User: An isoleucine in a loop, just past a pair of glutamates, marks the binding site on this target, a Trm112 family protein.

The target sequence is: MAHLSKQLLEVLRCPVTGAALVERDGVLVSGESGPDGLRRTYRLEEGIPVLLASEAQTAASDAAHPGTR

The starting 77-residue minibinder is: MRWLYEKLSPEEKELADIVAKGPEAIEEAKKWLEKNPHLANTAVSLVMFAGKENGISDEIVDGYQNVIVDVLKKRSS

Here is the predicted structure of the unmutated complex.
Amino acid sequence: MAHLSKQLLEVLRCPVTGAALVERDGVLVSGESGPDGLRRTYRLEEGIPVLLASEAQTAASDAAHPGTR
Amino acid sequence: MRWLYEKLSPEEKELADIVAKGPEAIEEAKKWLEKNPHLANTAVSLVMFAGKENGISDEIVDGYQNVIVDVLKKRSS
């Protein structure tokens, strides 16, 4: 069975931004915000990351966006 | 990997078709990824799903992943 290894995570990149990915709460989060100021997240399906630009979800995180006004 | 295939771009579908051929196509997949390194990240997903859906052994999937890691390291300067 294929698993996310640390070696694999080190080389994975967000297909939208090209940024490194970190695993958080069962999803992969882009280390950089996209052009819209939102970080892309990628869900895991059966333990497998869905690293498709079309499947990228935008995290409702305000860390990279001044939406906390 | 049928739900995944429906969501792929035309380029990603080309890779998925190669991977779906099974273990004999691993060399073809390597050559393809060397020409299209921008798809290496997506290739991880494709190989892992194809292994699960087509019953490809973990050993073969690991071989694909090693190829993808090499491609990613080369393209990421």

How do they meet?

Model: Every structure and binding outcome here is predicted from modeled complexes rather than measured. The binder's helix 4 lies along the target loop around that isoleucine, Ile48. Helix 1 reaches target Leu52 and Glu55, while helix 5 covers target Leu8 and Val11.

User: The first candidate swaps binder Asn41 to Leu and Lys52 to Phe. Asn41 hydrogen-bonds to target Arg13's backbone, and Lys52 forms a salt bridge with target Glu46. Is that an upgrade?

Model: No, it's a predicted sideways move. Leu41 touches target Leu12, Arg13 and Pro15, and Phe52 rests against target Glu46 and Ile48, so packing may offset the lost polar bonds. The parent sequence, meaning the best so far, changes only when a candidate beats it.

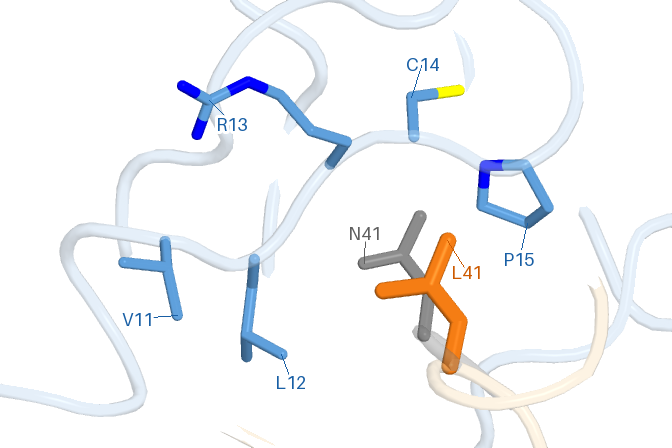
Binder Asn41 to Leu, with the old side chain gray, the new one orange, and target residues Val11 through Pro15 blue. Here and below, any dashes link polar atoms that lie close in one sampled model; some don't hold up in repeat predictions, and the text doesn't count them.

User: After Met1 to Pro and Lys52 to Asp, does the binder bind more or less avidly? Its Met1 has no stable contact, while Lys52 pairs with target Glu46.

Model: Apparently neither; predicted binding looks unchanged. Asp52 puts like charge beside target Glu46, but binder Trp3, Met48 and Gln65 gain contacts. Either these compensate or the bridge matters little.

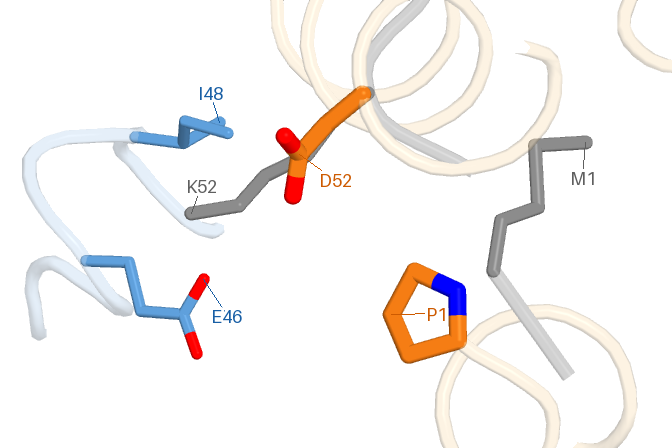
Binder Lys52 to Asp and Met1 to Pro, with target Glu46 and Ile48.

User: Do Lys7 to Tyr and Val44 to Ile improve binding, or are they a liability? Lys7 bridges to target Glu55, and Val44 nestles against target Leu8 and Leu12.

Model: They're a predicted liability. No reliable bound arrangement emerges, so a lost charge pair or crowding at binder position 44 is only a guess.

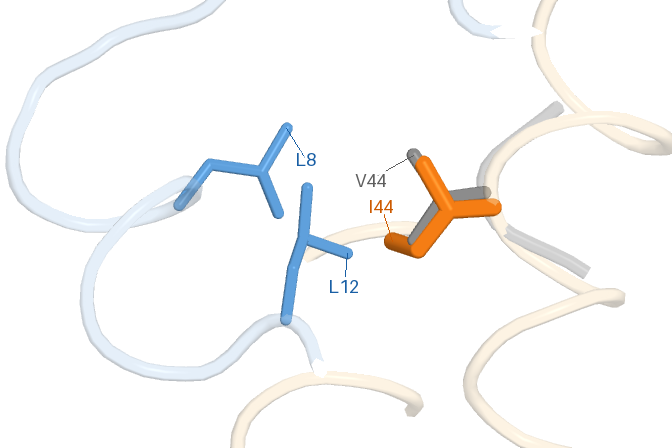
Binder Val44 to Ile, with target Leu8 and Leu12.

User: Is Glu24 to Ser with Ala50 to Val an upgrade? Neither binder residue consistently touches the target.

Model: No, the modeling makes it a sideways move. The replacements also stay out of contact, which probably explains it.

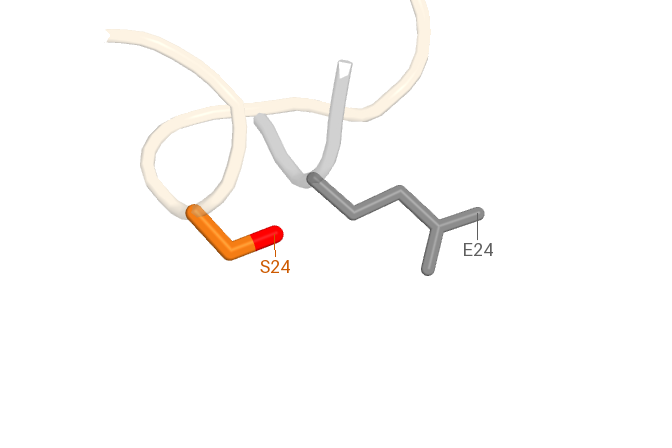
Binder Glu24 to Ser, with no target residue near enough to draw.

User: Binder Glu12 grazes target Leu52, and Asp58 hydrogen-bonds to target Met1's backbone. After Glu12 to Val and Asp58 to Met, is binding more or less avid?

Model: Less avid, the prediction suggests. The complex is too uncertain to show contacts, though losing the aspartate's polar interaction could contribute.

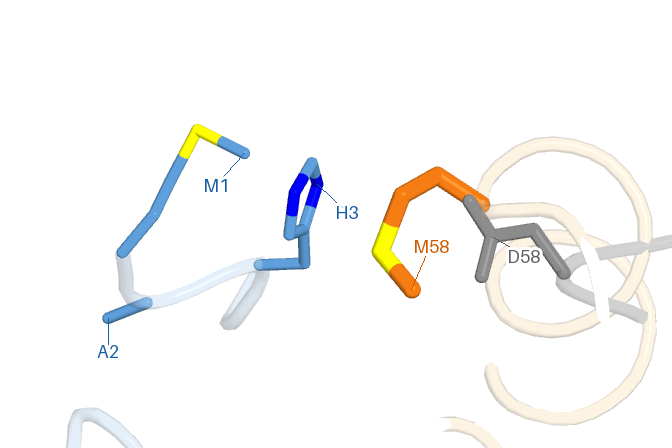
Binder Asp58 to Met, with target Met1, Ala2 and His3.

User: Do binder Lys7 to Ala and Leu8 to Pro help or hurt? The originals touch target Glu55 and Leu52, respectively.

Model: They're expected to hurt, and the binder's placement is uncertain. Alanine cannot form a salt bridge, and proline may distort the loop after helix 1.

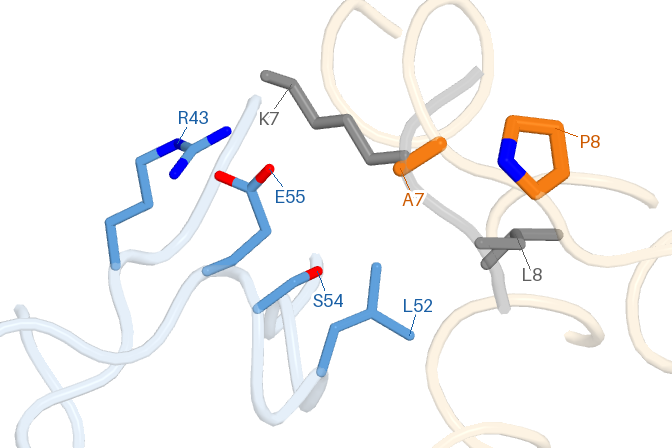
Binder Lys7 to Ala and Leu8 to Pro, with target Arg43, Leu52, Ser54 and Glu55.

User: Is Ile56 to Phe with Ser76 to Gln an upgrade over the parent sequence? Neither original keeps contact with the target.

Model: Yes, it's a predicted upgrade, and both swaps carry forward. Gln76, on helix 5, hydrogen-bonds to target Val11's backbone and lies against Arg13. Its longer reach plausibly helps, though Phe56, still out of contact, could act within the binder.

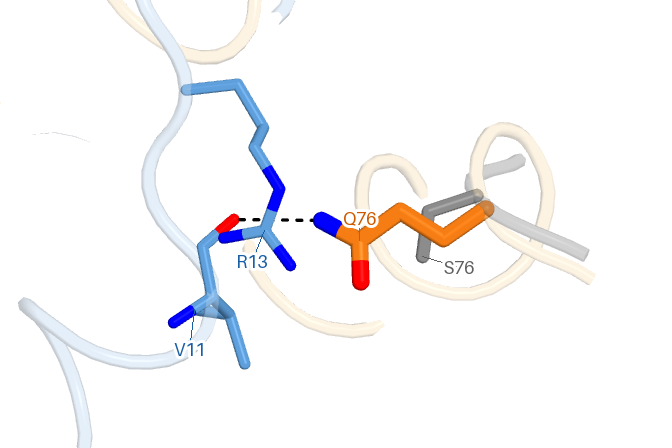
Binder Ser76 to Gln, with target Val11 and Arg13.

User: After Glu12 to Arg and Asp58 to Leu, does it bind more or less avidly? Glu12 skims target Leu52, and Asp58 touches target Met1.

Model: Less avidly, it seems from the model. Arg12 still only skims, Leu58 loses contact, and binder Phe49 leaves target Glu45. Both candidates with a nonpolar position 58 fare worse, hinting that aspartate suits it, but both also alter position 12.

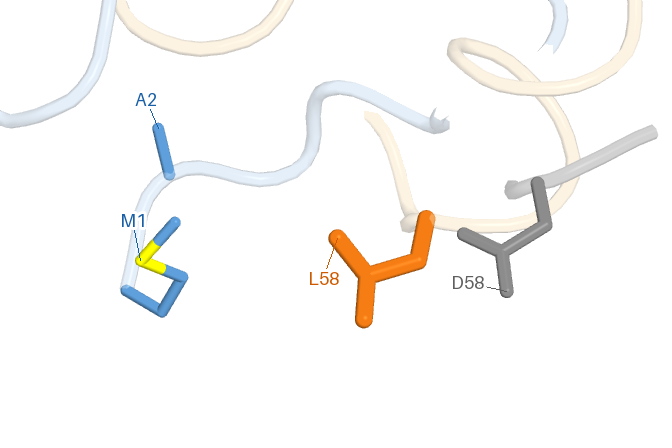
Binder Asp58 to Leu, with target Met1 and Ala2.

User: Do Val69 to Leu and Gln76 to Leu improve binding, or are they a liability? Both originals contact target Val11, Gln76 through a hydrogen bond.

Model: Neither; they're computed to be neutral. Both leucines touch target Val11, and Leu69 also reaches target Leu8. Extra nonpolar contact may repay the missing hydrogen bond.

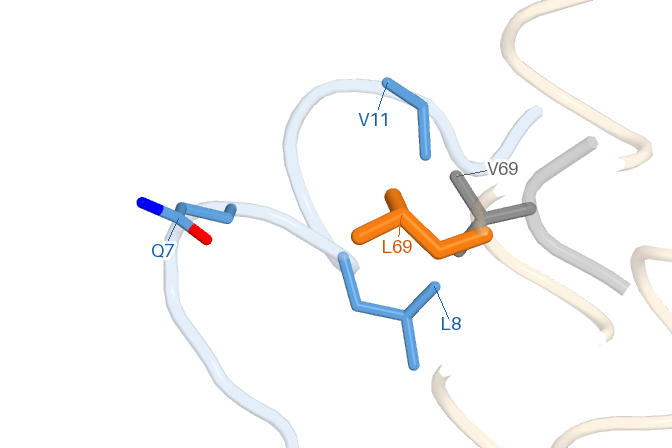
Binder Val69 to Leu, with target Gln7, Leu8 and Val11.

User: Is Phe49 to Arg with Leu72 to Thr an upgrade? Phe49 covers target Glu45 and Ile48, while Leu72 meets target Val11.

Model: No, it's a predicted downgrade. Arg49 bridges to target Glu45 and Glu46 but leaves Ile48, while Thr72 keeps its contact. Charged groups are costly to strip of water, so the bridges may not replace nonpolar packing.

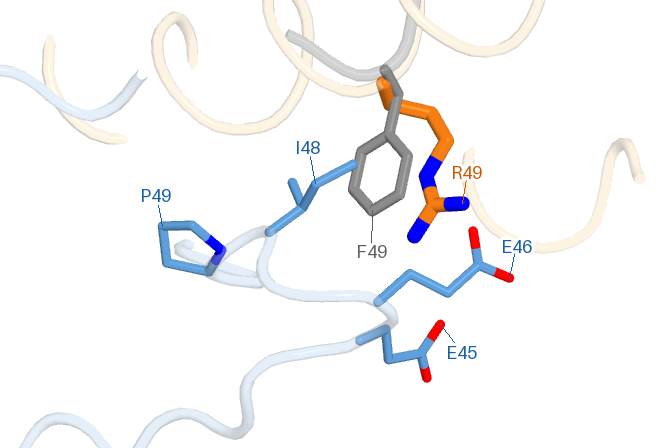
Binder Phe49 to Arg, with target Glu45, Glu46, Ile48 and Pro49.

User: What about Phe49 to Leu with Lys52 to Glu: more or less avid? Both originals touch target Ile48, and Lys52 now hydrogen-bonds to target Glu46's backbone.

Model: Apparently neither; modeled binding looks unchanged. Leu49 stays against target Ile48, while Glu52 makes only glancing contacts. Leucine seems to preserve the nonpolar contact that counts.

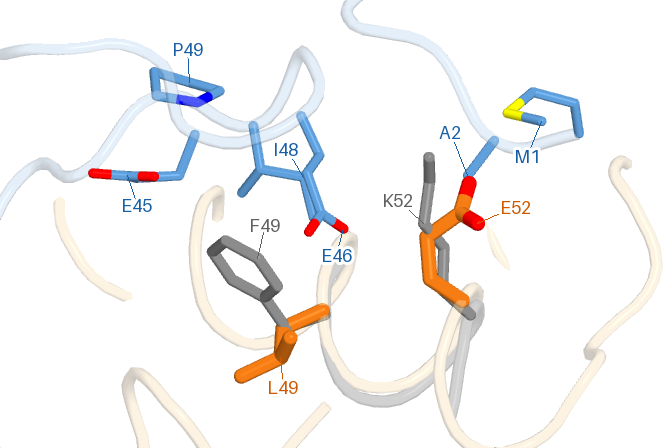
Binder Phe49 to Leu and Lys52 to Glu, with target residues including Glu45, Glu46 and Ile48.

User: Are Ser45 to Phe and Phe49 to Ser an improvement or a liability? Ser45 hydrogen-bonds to the target backbone at Pro49 and Leu51, and Phe49 covers target Glu45 and Ile48.

Model: A liability, by prediction. Phe45 spreads over target Ile48, Pro49, Val50 and Leu52 without those bonds, and Ser49 hardly reaches Ile48. The exchange probably puts each chemistry where it fits less well.

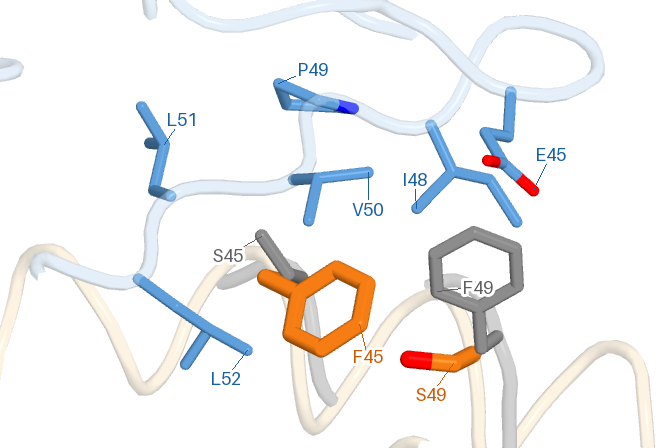
Binder Ser45 to Phe and Phe49 to Ser, with target Glu45 and Ile48 through Leu52.

User: Is binder Met1 to Ser with Leu15 to Phe an upgrade? Met1 now brushes target Glu46, and Leu15, on helix 2, has no lasting target contact.

Model: Yes, it's a computed upgrade, and both join the parent sequence. Neither new residue holds the target, so the contacts don't explain the gain.

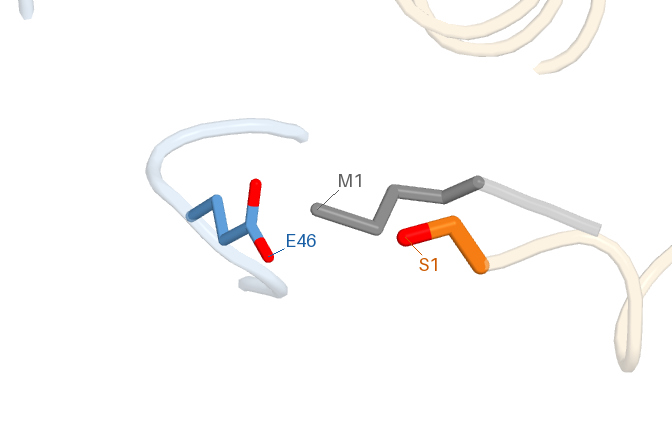
Binder Met1 to Ser, with target Glu46.

User: After Thr42 to Leu and Gln76 to Glu, is binding more or less avid? The originals hydrogen-bond to the target backbone at Leu51 and Val11, respectively.

Model: Less avid, the model suggests. Leu42 still touches target Leu51 and Leu52, and Glu76 bridges to target Arg13. However, both backbone bonds vanish, as does binder Ser45's bond to Leu51, likely outweighing the bridge.

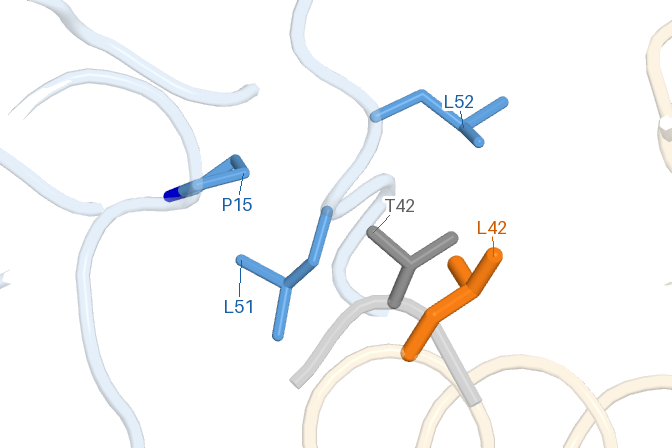
Binder Thr42 to Leu, with target Pro15, Leu51 and Leu52.

User: Do Val44 to Leu and Phe49 to Tyr help or hurt? Val44 meets target Leu8 and Leu12, and Phe49 now spans target Glu45, Ile48 and Val50.

Model: They're predicted to hurt. Leu44 keeps the same partners, but Tyr49 merely grazes target Ile48. Its hydroxyl may suit that patch poorly, or the larger Leu44 may shift helix 4.

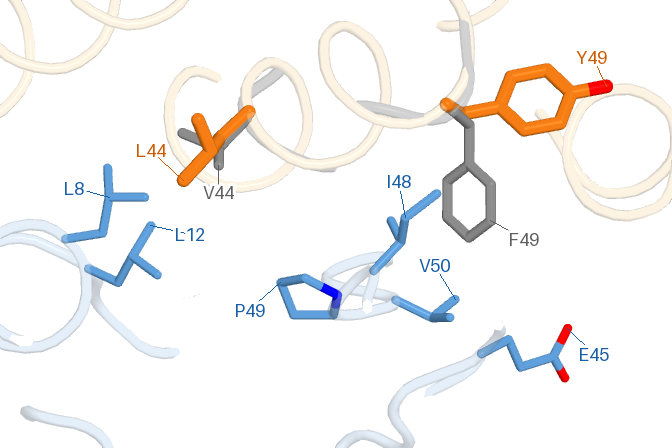
Binder Val44 to Leu and Phe49 to Tyr, with target residues including Leu8, Leu12 and Ile48.

User: Is Ser45 to Gly with Leu72 to Met an upgrade? Ser45 bonds to the backbone of target Pro49 and Leu51, and Leu72 touches target Val11.

Model: No, it's a large predicted downgrade. Met72 keeps its contact, but Gly45 loses the hydrogen bonds, and binder Leu4 and Phe49 lose packing. Glycine lacks serine's hydroxyl and tends to loosen helices, making it the likelier cause.

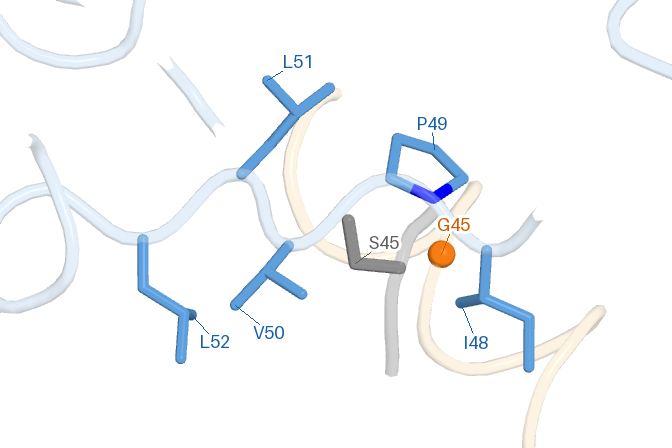
Binder Ser45 to Gly, with target Ile48 through Leu52.

User: Binder Leu72 and Lys73 both rest on target Val11. After Leu72 to Phe and Lys73 to Glu, does it bind more or less avidly?

Model: Far less avidly, by prediction. Phe72 touches target Val11 and Leu12, but Glu73 disengages, and binder Val69 and Gln76 lose their hold on Val11. The bulky ring or the reversed charge may displace helix 5.

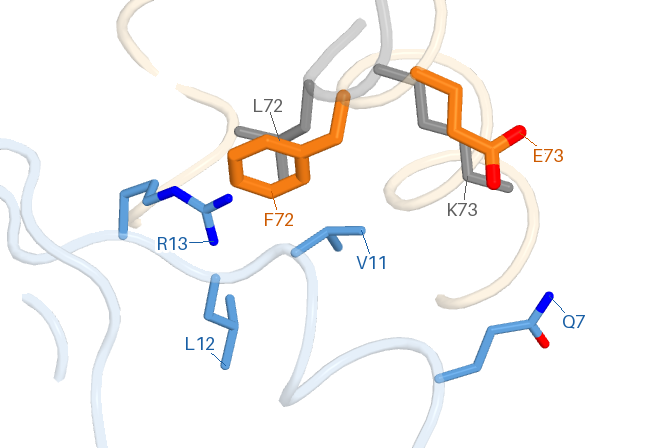
Binder Leu72 to Phe and Lys73 to Glu, with target Gln7, Val11, Leu12 and Arg13.

User: Do binder Leu8 to Trp and Gln76 to Phe improve binding, or are they a liability? Leu8 touches target Leu52, and Gln76 bonds to target Val11's backbone.

Model: They're a major liability in the model. Trp8 stays on target Leu52, while Phe76 leans on target Arg13 without the hydrogen bond. Since the Leu76 candidate tolerates losing that bond, aromatic bulk at either position may be the trouble.

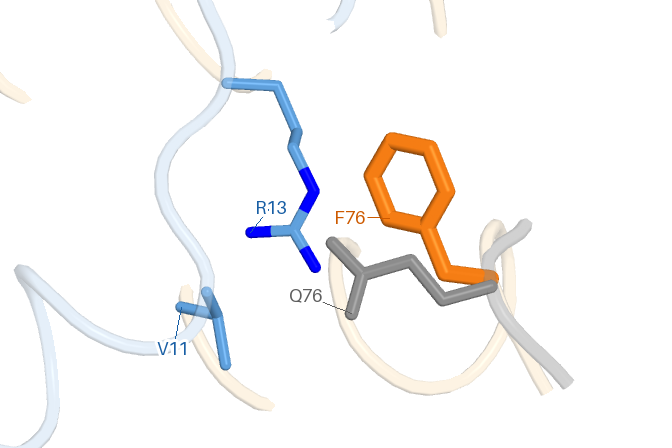
Binder Gln76 to Phe, with target Val11 and Arg13.

User: Is Lys7 to Arg with Glu12 to Leu an upgrade? In this parent sequence, Lys7 only brushes target Ser54 and Glu55, and Glu12 grazes target Leu52.

Model: Yes, it's a predicted upgrade, and both are kept. Arg7 forms a salt bridge with target Glu55, binder Trp3 settles onto target Val50, and Leu12 makes no stable contact. Arginine's long reach and broad charged tip may secure helix 1, though Leu12 could contribute indirectly.

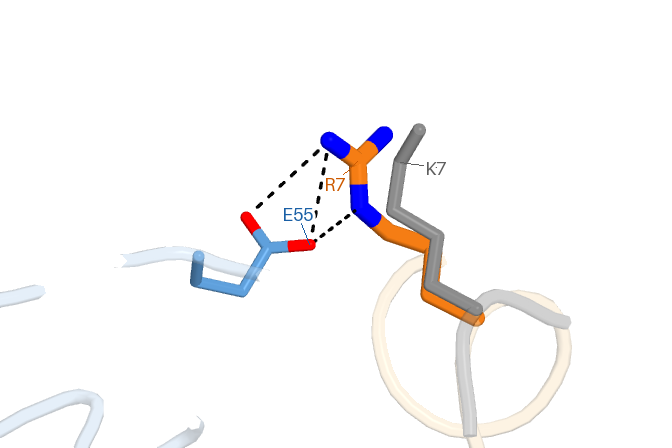
Binder Lys7 to Arg, with target Glu55.

User: Which design is best overall?

Model: The one combining Met1 to Ser, Lys7 to Arg, Glu12 to Leu, Leu15 to Phe, Ile56 to Phe and Ser76 to Gln. It is predicted to bind far better than the start, with a confidently modeled interface.

Its sequence is: SRWLYERLSPELKEFADIVAKGPEAIEEAKKWLEKNPHLANTAVSLVMFAGKENGFSDEIVDGYQNVIVDVLKKRQS

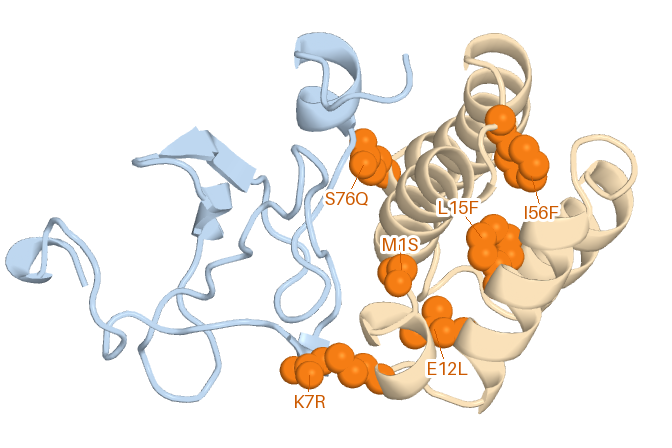
The whole final complex, with the target pale blue, the binder pale orange, and side chains that differ from the start as orange spheres.

User: What does this target want from a binder?

Model: The swaps come in pairs, so single-position preferences are inferences. On helix 4, the predictions favor small hydroxyl side chains, Thr42 and Ser45, which hydrogen-bond to the target's loop backbone. Around them they favor nonpolar packing: Val44 against target Leu8 and Leu12, and Met48 and Phe49 against target Ile48. Leucine appears acceptable at binder position 49, and positions 41 and 52 look tolerant.

On the flanks, they favor Arg7 opposite target Glu55, with Trp3 and Leu4 covering target Val50 and Leu52. Binder Val69 and Lys73 enclose target Val11, while the long, neutral Gln76 hydrogen-bonds to its backbone and to target Arg13.

They disfavor removing the hydroxyls at binder positions 42 and 45, putting polar groups at 49, or making 58 nonpolar. The steepest predicted losses come with Gly45 plus Met72, Phe72 plus Glu73, and Trp8 plus Phe76. New salt bridges appear to be a poor trade when they cost backbone hydrogen bonds or the packing on target Ile48.